Variants of a minibinder against A7TQS6

The target is the protein with UniProt accession A7TQS6.

Target sequence: MNEDGSVCNKILIAFQDNDQIANLKESVLGEVFRLDKANTNHDENIIKGLTWSTKYYEVRYDLYVDTFDDFEEWCKDLISSEYDDLREVLSGIIVIDSYTMEKDKIDQNKLLGQLGSVLQDKFFVFMNTNKDISQDVIDELNDDNSMQLTSDSGNSVEIINYHNVSNLKLNQYNEKIGFERVREIIDTCEWSGGHRVQTVEAKADSTDVDLESVFNRLKEARLKYLEIEDEDEREQFALEISNEFAEFLQ

Starting binder sequence: MSTEELLEELQRLWEEAMSLDDPEKFRELLERMLELAQEAMELAENTEDPELREEFREAMERLIYFIQRAIDAVDNGDLRRARDVLMGIHLLMEMYEDLF

Predicted starting complex, target first:
Amino acid sequence: MNEDGSVCNKILIAFQDNDQIANLKESVLGEVFRLDKANTNHDENIIKGLTWSTKYYEVRYDLYVDTFDDFEEWCKDLISSEYDDLREVLSGIIVIDSYTMEKDKIDQNKLLGQLGSVLQDKFFVFMNTNKDISQDVIDELNDDNSMQLTSDSGNSVEIINYHNVSNLKLNQYNEKIGFERVREIIDTCEWSGGHRVQTVEAKADSTDVDLESVFNRLKEARLKYLEIEDEDEREQFALEISNEFAEFLQ
Amino acid sequence: MSTEELLEELQRLWEEAMSLDDPEKFRELLERMLELAQEAMELAENTEDPELREEFREAMERLIYFIQRAIDAVDNGDLRRARDVLMGIHLLMEMYEDLF
Repeated sequence: MNEDGSVCNKILIAFQDNDQIANLKESVLGEVFRLDKANTNHDENIIKGLTWSTKYYEVRYDLYVDTFDDFEEWCKDLISSEYDDLREVLSGIIVIDSYTMEKDKIDQNKLLGQLGSVLQDKFFVFMNTNKDISQDVIDELNDDNSMQLTSDSGNSVEIINYHNVSNLKLNQYNEKIGFERVREIIDTCEWSGGHRVQTVEAKADSTDVDLESVFNRLKEARLKYLEIEDEDEREQFALEISNEFAEFLQ
Repeated sequence: MSTEELLEELQRLWEEAMSLDDPEKFRELLERMLELAQEAMELAENTEDPELREEFREAMERLIYFIQRAIDAVDNGDLRRARDVLMGIHLLMEMYEDLF
């Protein structure tokens, strides 16, 4: 049950205004949200009543599509206290812009760190369109951001390359990259509520499954997994969690 | 006018503003939205529960802030920014709906 009952899940996606914006919108909305040009007006600012489905759950959400000129200016507004309620209503944010390594501009890493500290459990994805930044550099930036962010649950900010120049599916750590990683982040994000048990066999069995309890269990398991230092205990814990949710899914 | 009726009118004005391309009419609708949000703040002073009164007042102050930003964007000739701010206003109106 959604405890606040009244607010549908929201995702904000924001594109830097440039001469490729129409192509970027088509690509990102299509690949991440399964919204193709034939059945969705990509010029709309608000796309309501969307469904996010995974193997385990289904939720309803609205997508807010924004455009901005300057990331620094946009980001500083978003960080400000006047935007506390706007940040609270969102499940997460995706930005599409060119990441810069130039040190004499405002430090984008510092801004991303400040975002991470005010977003807490909300996801933030920076989709980088700069082709000159390799996946290894992205991996290092994300490692650095993780060290600068608060708490285990505060690792909400991630930079993801839009372009797959090397045509790889996994990075050097065997982690998903690109659009598949964006979808993985959304699959596991902290939705504000309204979960529905996913569908095929679970719908036939029972509608009484407490989806919020399941998501709370998953969140707790993730946090406990991260706290376990011993590799053997960590592997045993992961197996126990896998068996628990396999039983739920069967 | 009840606070619930004020919210309904704010939502109606918002929908009309999002459909307009004429800067003068667009600004005029934003001014009316500002007036309604200010009226809602005045009605909130009649709320007996001090915590609900303060929560509603803070919500209306945030809404007024964003409406004013939209007006400022129109005055600077930046209708795209004004519409983007209106999207933020829509998110806030949905969040605050239960307060009305």

All structures and outcomes here are computed predictions, untested by experiment.

Round 1. Do Arg69 to Leu in helix 3 and Asp84 to Lys in helix 4 together make the binder stick better? Result: No, they make predicted binding worse. Lys84 replaces a like-charge encounter with target Asp66 by salt bridges to target Asp66 and Asp77. Leu69, however, gives up the arginine's salt bridge to target Asp77 and hydrogen bond to target Tyr83. That loss may outweigh the gain, though neither substitution is tried alone. The starting design remains the running best.

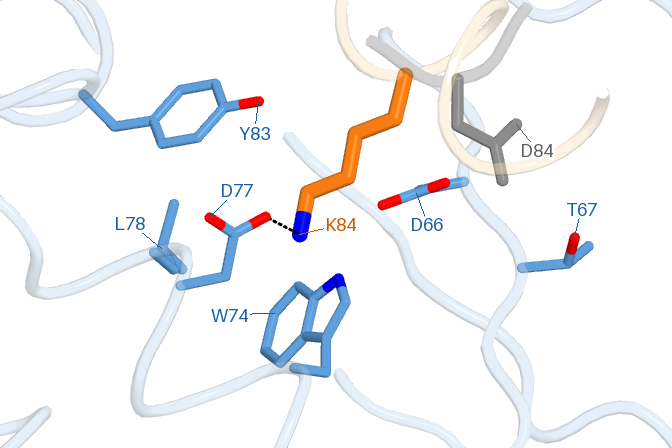
Asp84 to Lys, with the old side chain in gray, the new one in orange and target residues, including Asp66, Asp77 and Tyr83, in blue. Each close-up shows one of several predicted models, with close polar atoms joined by dashes; the text follows the consensus of the predictions, so the two can differ.

Round 2. How does Met87 to Ser, in the binder's helix 4, change binding? Result: It severely erodes predicted binding. Met87 lies against target Asn45, Ile46, Tyr64, Val65 and Asp66. With serine, the binder cannot be placed reliably, so its new contacts are unknown. A short polar side chain probably cannot fill the space that the long, hydrophobic methionine occupies. Met87 stays.

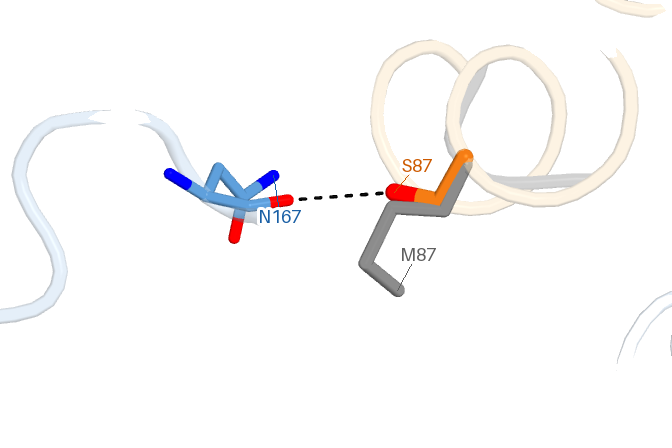
Met87 to Ser, with the old binder laid onto the new pose and target Asn167 drawn.

Round 3. Do Asp84 to Gln and Leu91 to Gln, both in helix 4, leave the binder better or worse than the running best? Result: Far worse, by prediction. No trustworthy bound arrangement emerges. Gln84 removes a negative charge that sits near target Asp66, while Gln91 replaces a leucine nestled among target Lys10, Tyr64, Leu86, Val89 and Leu90. A polar amide in that largely hydrophobic patch is the likelier culprit, but the pairing prevents a firm assignment. Neither is kept.

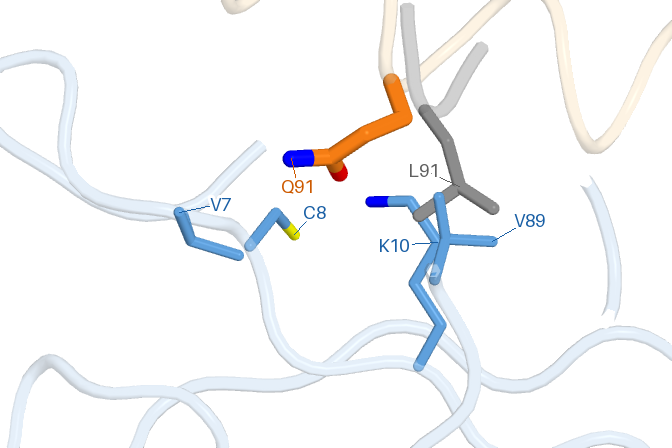
Leu91 to Gln, with the old binder laid onto the new pose and target Val7, Cys8, Lys10 and Val89 drawn.

Round 4. Up, down or flat: binding after Met18 to Tyr in the binder's helix 1 and Asp84 to Arg in helix 4? Result: Up, in the prediction. Where Asp84 faces a like charge, Arg84 forms salt bridges with target Asp66 and Asp77, hydrogen-bonds to the backbone of target Thr67 and touches target Tyr83. Tyr18 rests on target Ile46, whereas methionine only grazes target Asn45. The binder also shifts, and its Arg69 trades target Asp77 and Tyr83 for Glu82. Better charge matching plausibly helps, but the gain belongs to the pair, and both enter the running best.

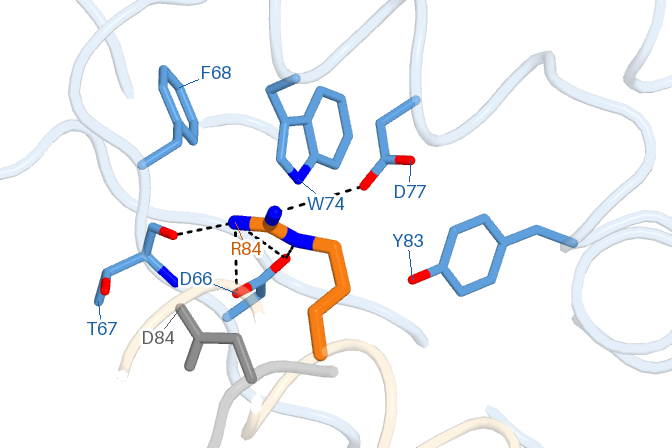
Asp84 to Arg, shown with target residues including Asp66, Thr67, Asp77 and Tyr83.

Round 5. Does Arg69 to Lys, in helix 3, make the binder stick better? Result: No, it makes predicted binding far worse. Either side chain forms a salt bridge with target Glu82, so the local contacts do not explain the drop. Elsewhere, some contacts appear and others vanish, including those of binder Met87 with target Asp66 and binder His90 with target Ile46. Preserving charge is evidently not enough here, and Arg69 stays.

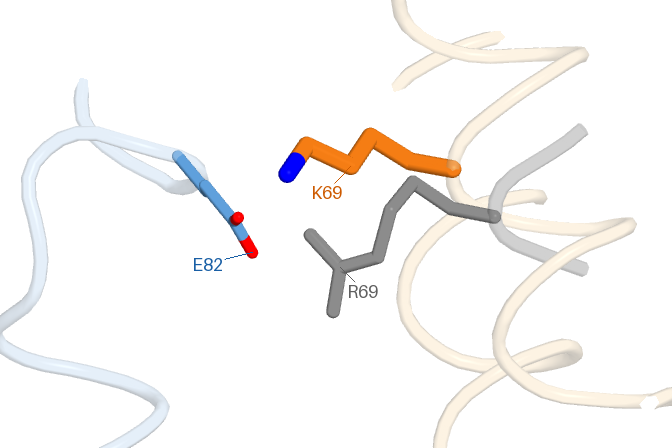
Arg69 to Lys, shown with target Glu82.

Round 6. What does Gly88 to Trp, in the binder's helix 4, do to binding? Result: It greatly boosts predicted binding. Glycine makes no lasting contact, whereas tryptophan reaches target Leu12, Tyr83 and Leu86. Binder Phe66 also settles against the latter two. The large ring probably fills a vacant hydrophobic space, and replacing glycine may steady the helix too. Although binder Glu15 and Arg69 lose their salt bridges to the target, Trp88 joins the running best.

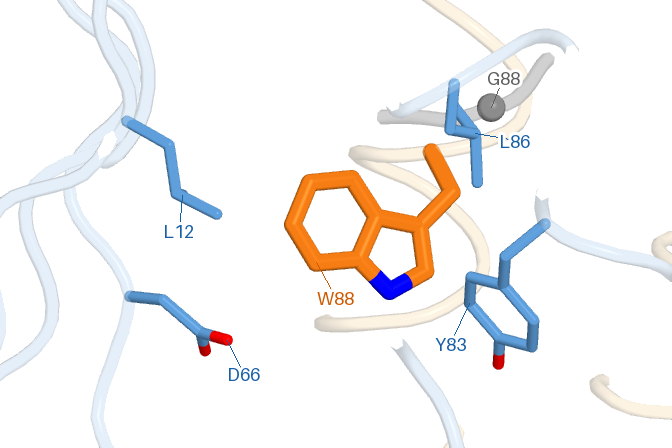
Gly88 to Trp, shown with target Leu12, Asp66, Tyr83 and Leu86.

Round 7. Does Val85 to Trp, in helix 4, leave the binder better or worse than the running best? Result: Worse, as modelled. Valine has no persistent target contact, and tryptophan gains one with target Tyr83. Meanwhile, binder Arg81 loses its salt bridges to target Glu73 and Asp77, and binder Asp78 approaches the like-charged target Asp69. The added bulk may disturb its surroundings more than the new contact repays. The substitution is dropped.

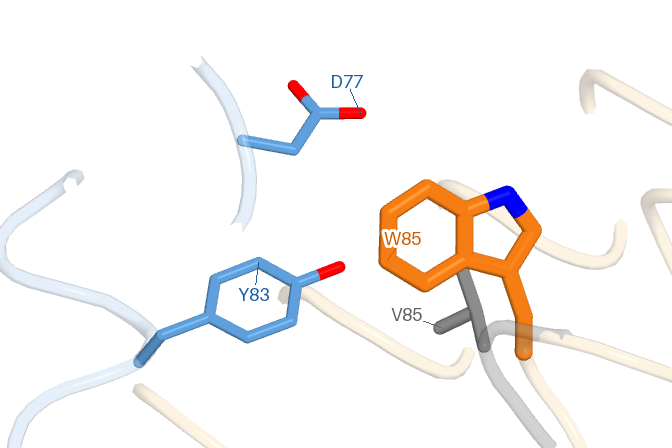
Val85 to Trp, shown with target Asp77 and Tyr83.

Round 8. Up, down or flat: binding after Val85 to Asn at the same binder position? Result: Up, according to the prediction. Asparagine only brushes target Tyr83, so direct contact explains little. The benefit may be indirect: binder Arg83 gains a hydrogen bond to target Asn45, while binder Tyr18 and His90 settle against target Ile46 and Tyr64, respectively. The bridge from binder Arg81 to target Asp77 disappears here too, so its loss alone cannot explain the tryptophan result. Asn85 is carried forward.

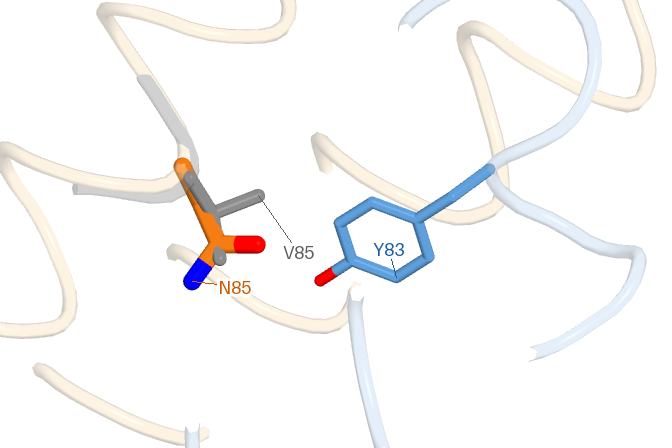
Val85 to Asn, shown with target Tyr83.

Round 9. Does Tyr18 to Val, in helix 1, make the binder stick better? Result: No, predicted binding stays roughly where it was. Tyrosine hydrogen-bonds to target Glu44 and to the backbone of target Asn45 and Ile46, while valine keeps no steady contact. Those bonds may add little because water can satisfy the same groups. This hints that Arg84 matters more than Tyr18 in round 4. The running best keeps Tyr18.

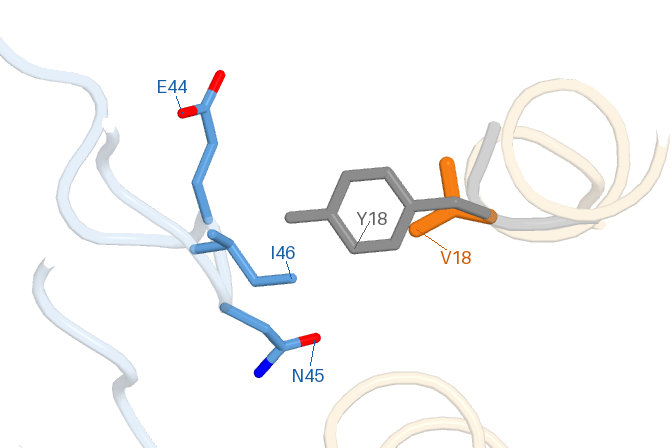
Tyr18 to Val, shown with target Glu44, Asn45 and Ile46.

Round 10. How does Met95 to Tyr, near the end of the binder's helix 4, change binding? Result: It leaves predicted binding about as is. Both side chains lie against target Asp85, Glu88 and Val89, so the ring finds no new partner. Binder Glu97 gains hydrogen bonds to the backbone of target Met1 and Asn2, perhaps offset by binder Glu94 nearing the like-charged target Glu3. The running best is unchanged.

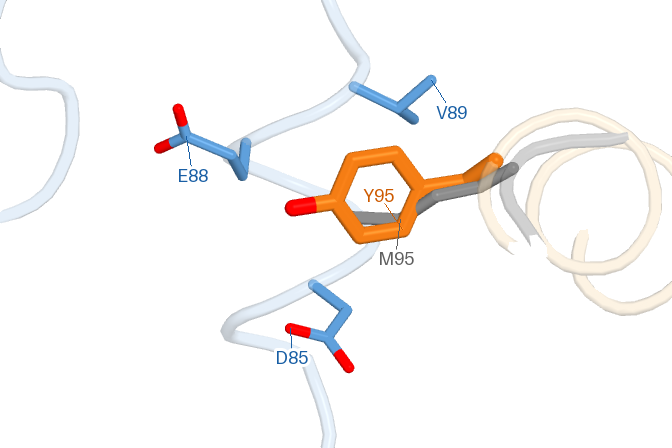
Met95 to Tyr, shown with target Asp85, Glu88 and Val89.

Round 11. Does Arg84 to Lys, in helix 4, leave the binder better or worse than the running best? Result: Neither; predicted binding looks about equal. Lysine loses contact with target Phe68 but preserves the salt bridge to target Asp66 and the hydrogen bond to the backbone of target Thr67. Either positive side chain seems to serve, which casts suspicion on Leu69 in round 1. Arg84 stays.

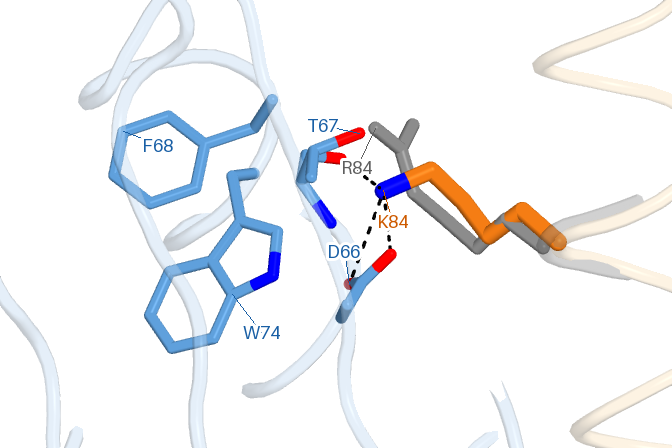
Arg84 to Lys, shown with target Asp66, Thr67, Phe68 and Trp74.

Round 12. Up, down or flat: binding after Tyr65 to Arg in the binder's helix 3? Result: Down, as computed. Tyrosine rests against target Glu82, and arginine keeps that contact while adding a salt bridge. Binder Arg69 also pairs with that glutamate, while binder Arg62 loses its hold there, including a backbone hydrogen bond, and bridges to target Asp85. Crowded positive charges or the missing aromatic ring may cost more than the new bridges return. Tyr65 stays.

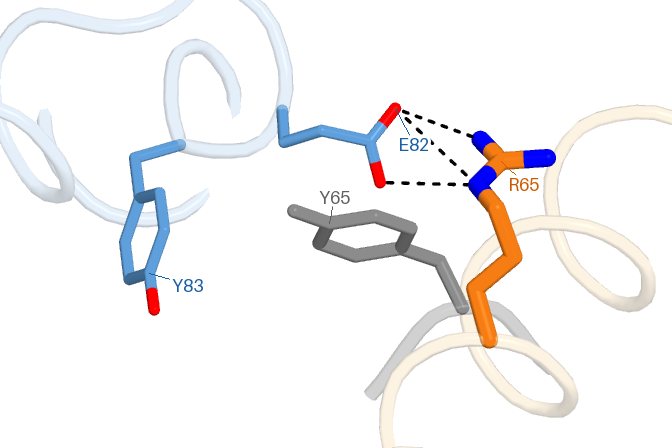
Tyr65 to Arg, shown with target Glu82 and Tyr83.

Round 13. Does His90 to Tyr, in helix 4, make the binder stick better? Result: No, predicted binding hardly moves. Both rings touch target Ile46 and Tyr64. Tyrosine also reaches target Lys48 and hydrogen-bonds there instead of to target Tyr64, which looks like an even exchange. The running best keeps His90.

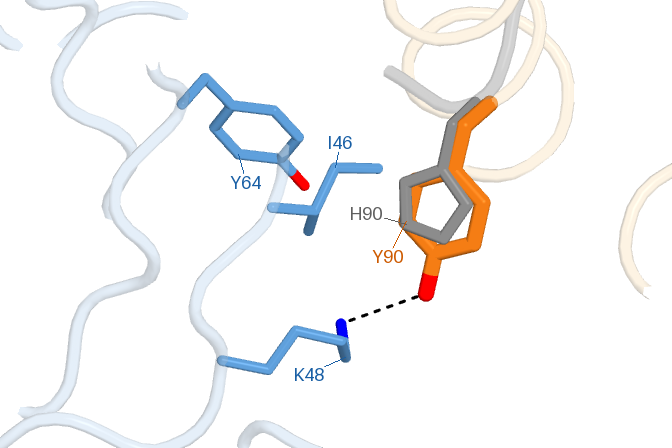
His90 to Tyr, shown with target Ile46, Lys48 and Tyr64.

Round 14. What does Met95 to Ile, in the binder's helix 4, do to binding? Result: It slightly boosts predicted binding. Isoleucine keeps methionine's contact with target Val89 but exchanges the acidic target Asp85 and Glu88 for Leu86. Unlike methionine or tyrosine here, it touches only hydrophobic partners, which may account for the small gain. Other contacts shift too, with binder Arg62 gaining a salt bridge to target Asp85. Ile95 is kept.

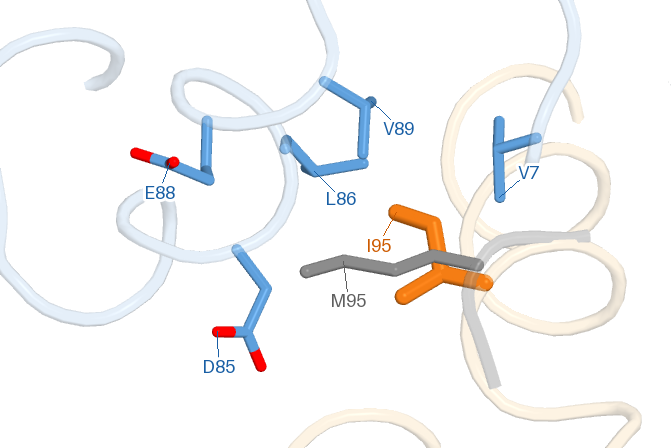
Met95 to Ile, shown with target Val7, Asp85, Leu86, Glu88 and Val89.

The overall best design carries Met18 to Tyr, Asp84 to Arg, Val85 to Asn, Gly88 to Trp and Met95 to Ile. It is predicted to bind far better than the start, and its interface is modelled with confidence.

Final binder sequence: MSTEELLEELQRLWEEAYSLDDPEKFRELLERMLELAQEAMELAENTEDPELREEFREAMERLIYFIQRAIDAVDNGDLRRARRNLMWIHLLMEIYEDLF

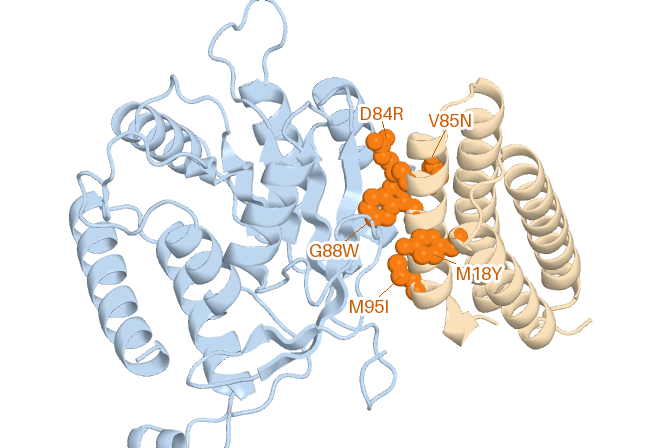
The whole final complex, with the target in pale blue, the binder in pale orange and the side chains that differ from the start as orange spheres.

What, then, does this target want from a binder? The predictions favor a hydrophobic face on helix 4: Met87 against target Ile46 and Tyr64, Trp88 against target Leu12, Tyr83 and Leu86, and Leu91 against target Leu86 and Val89, with a slight preference for Ile95 beside it. They also favor a positive side chain at binder position 84, facing target Asp66, and the small, polar asparagine at binder position 85. On helix 3, they favor keeping Tyr65 and Arg69. Binder positions 18 and 90 tolerate valine and tyrosine, respectively.

The predictions argue against serine at binder position 87, tryptophan at 85, arginine at 65 and even lysine at 69. Glutamine at 91 and leucine at 69 also look best avoided, though each appears only alongside another substitution.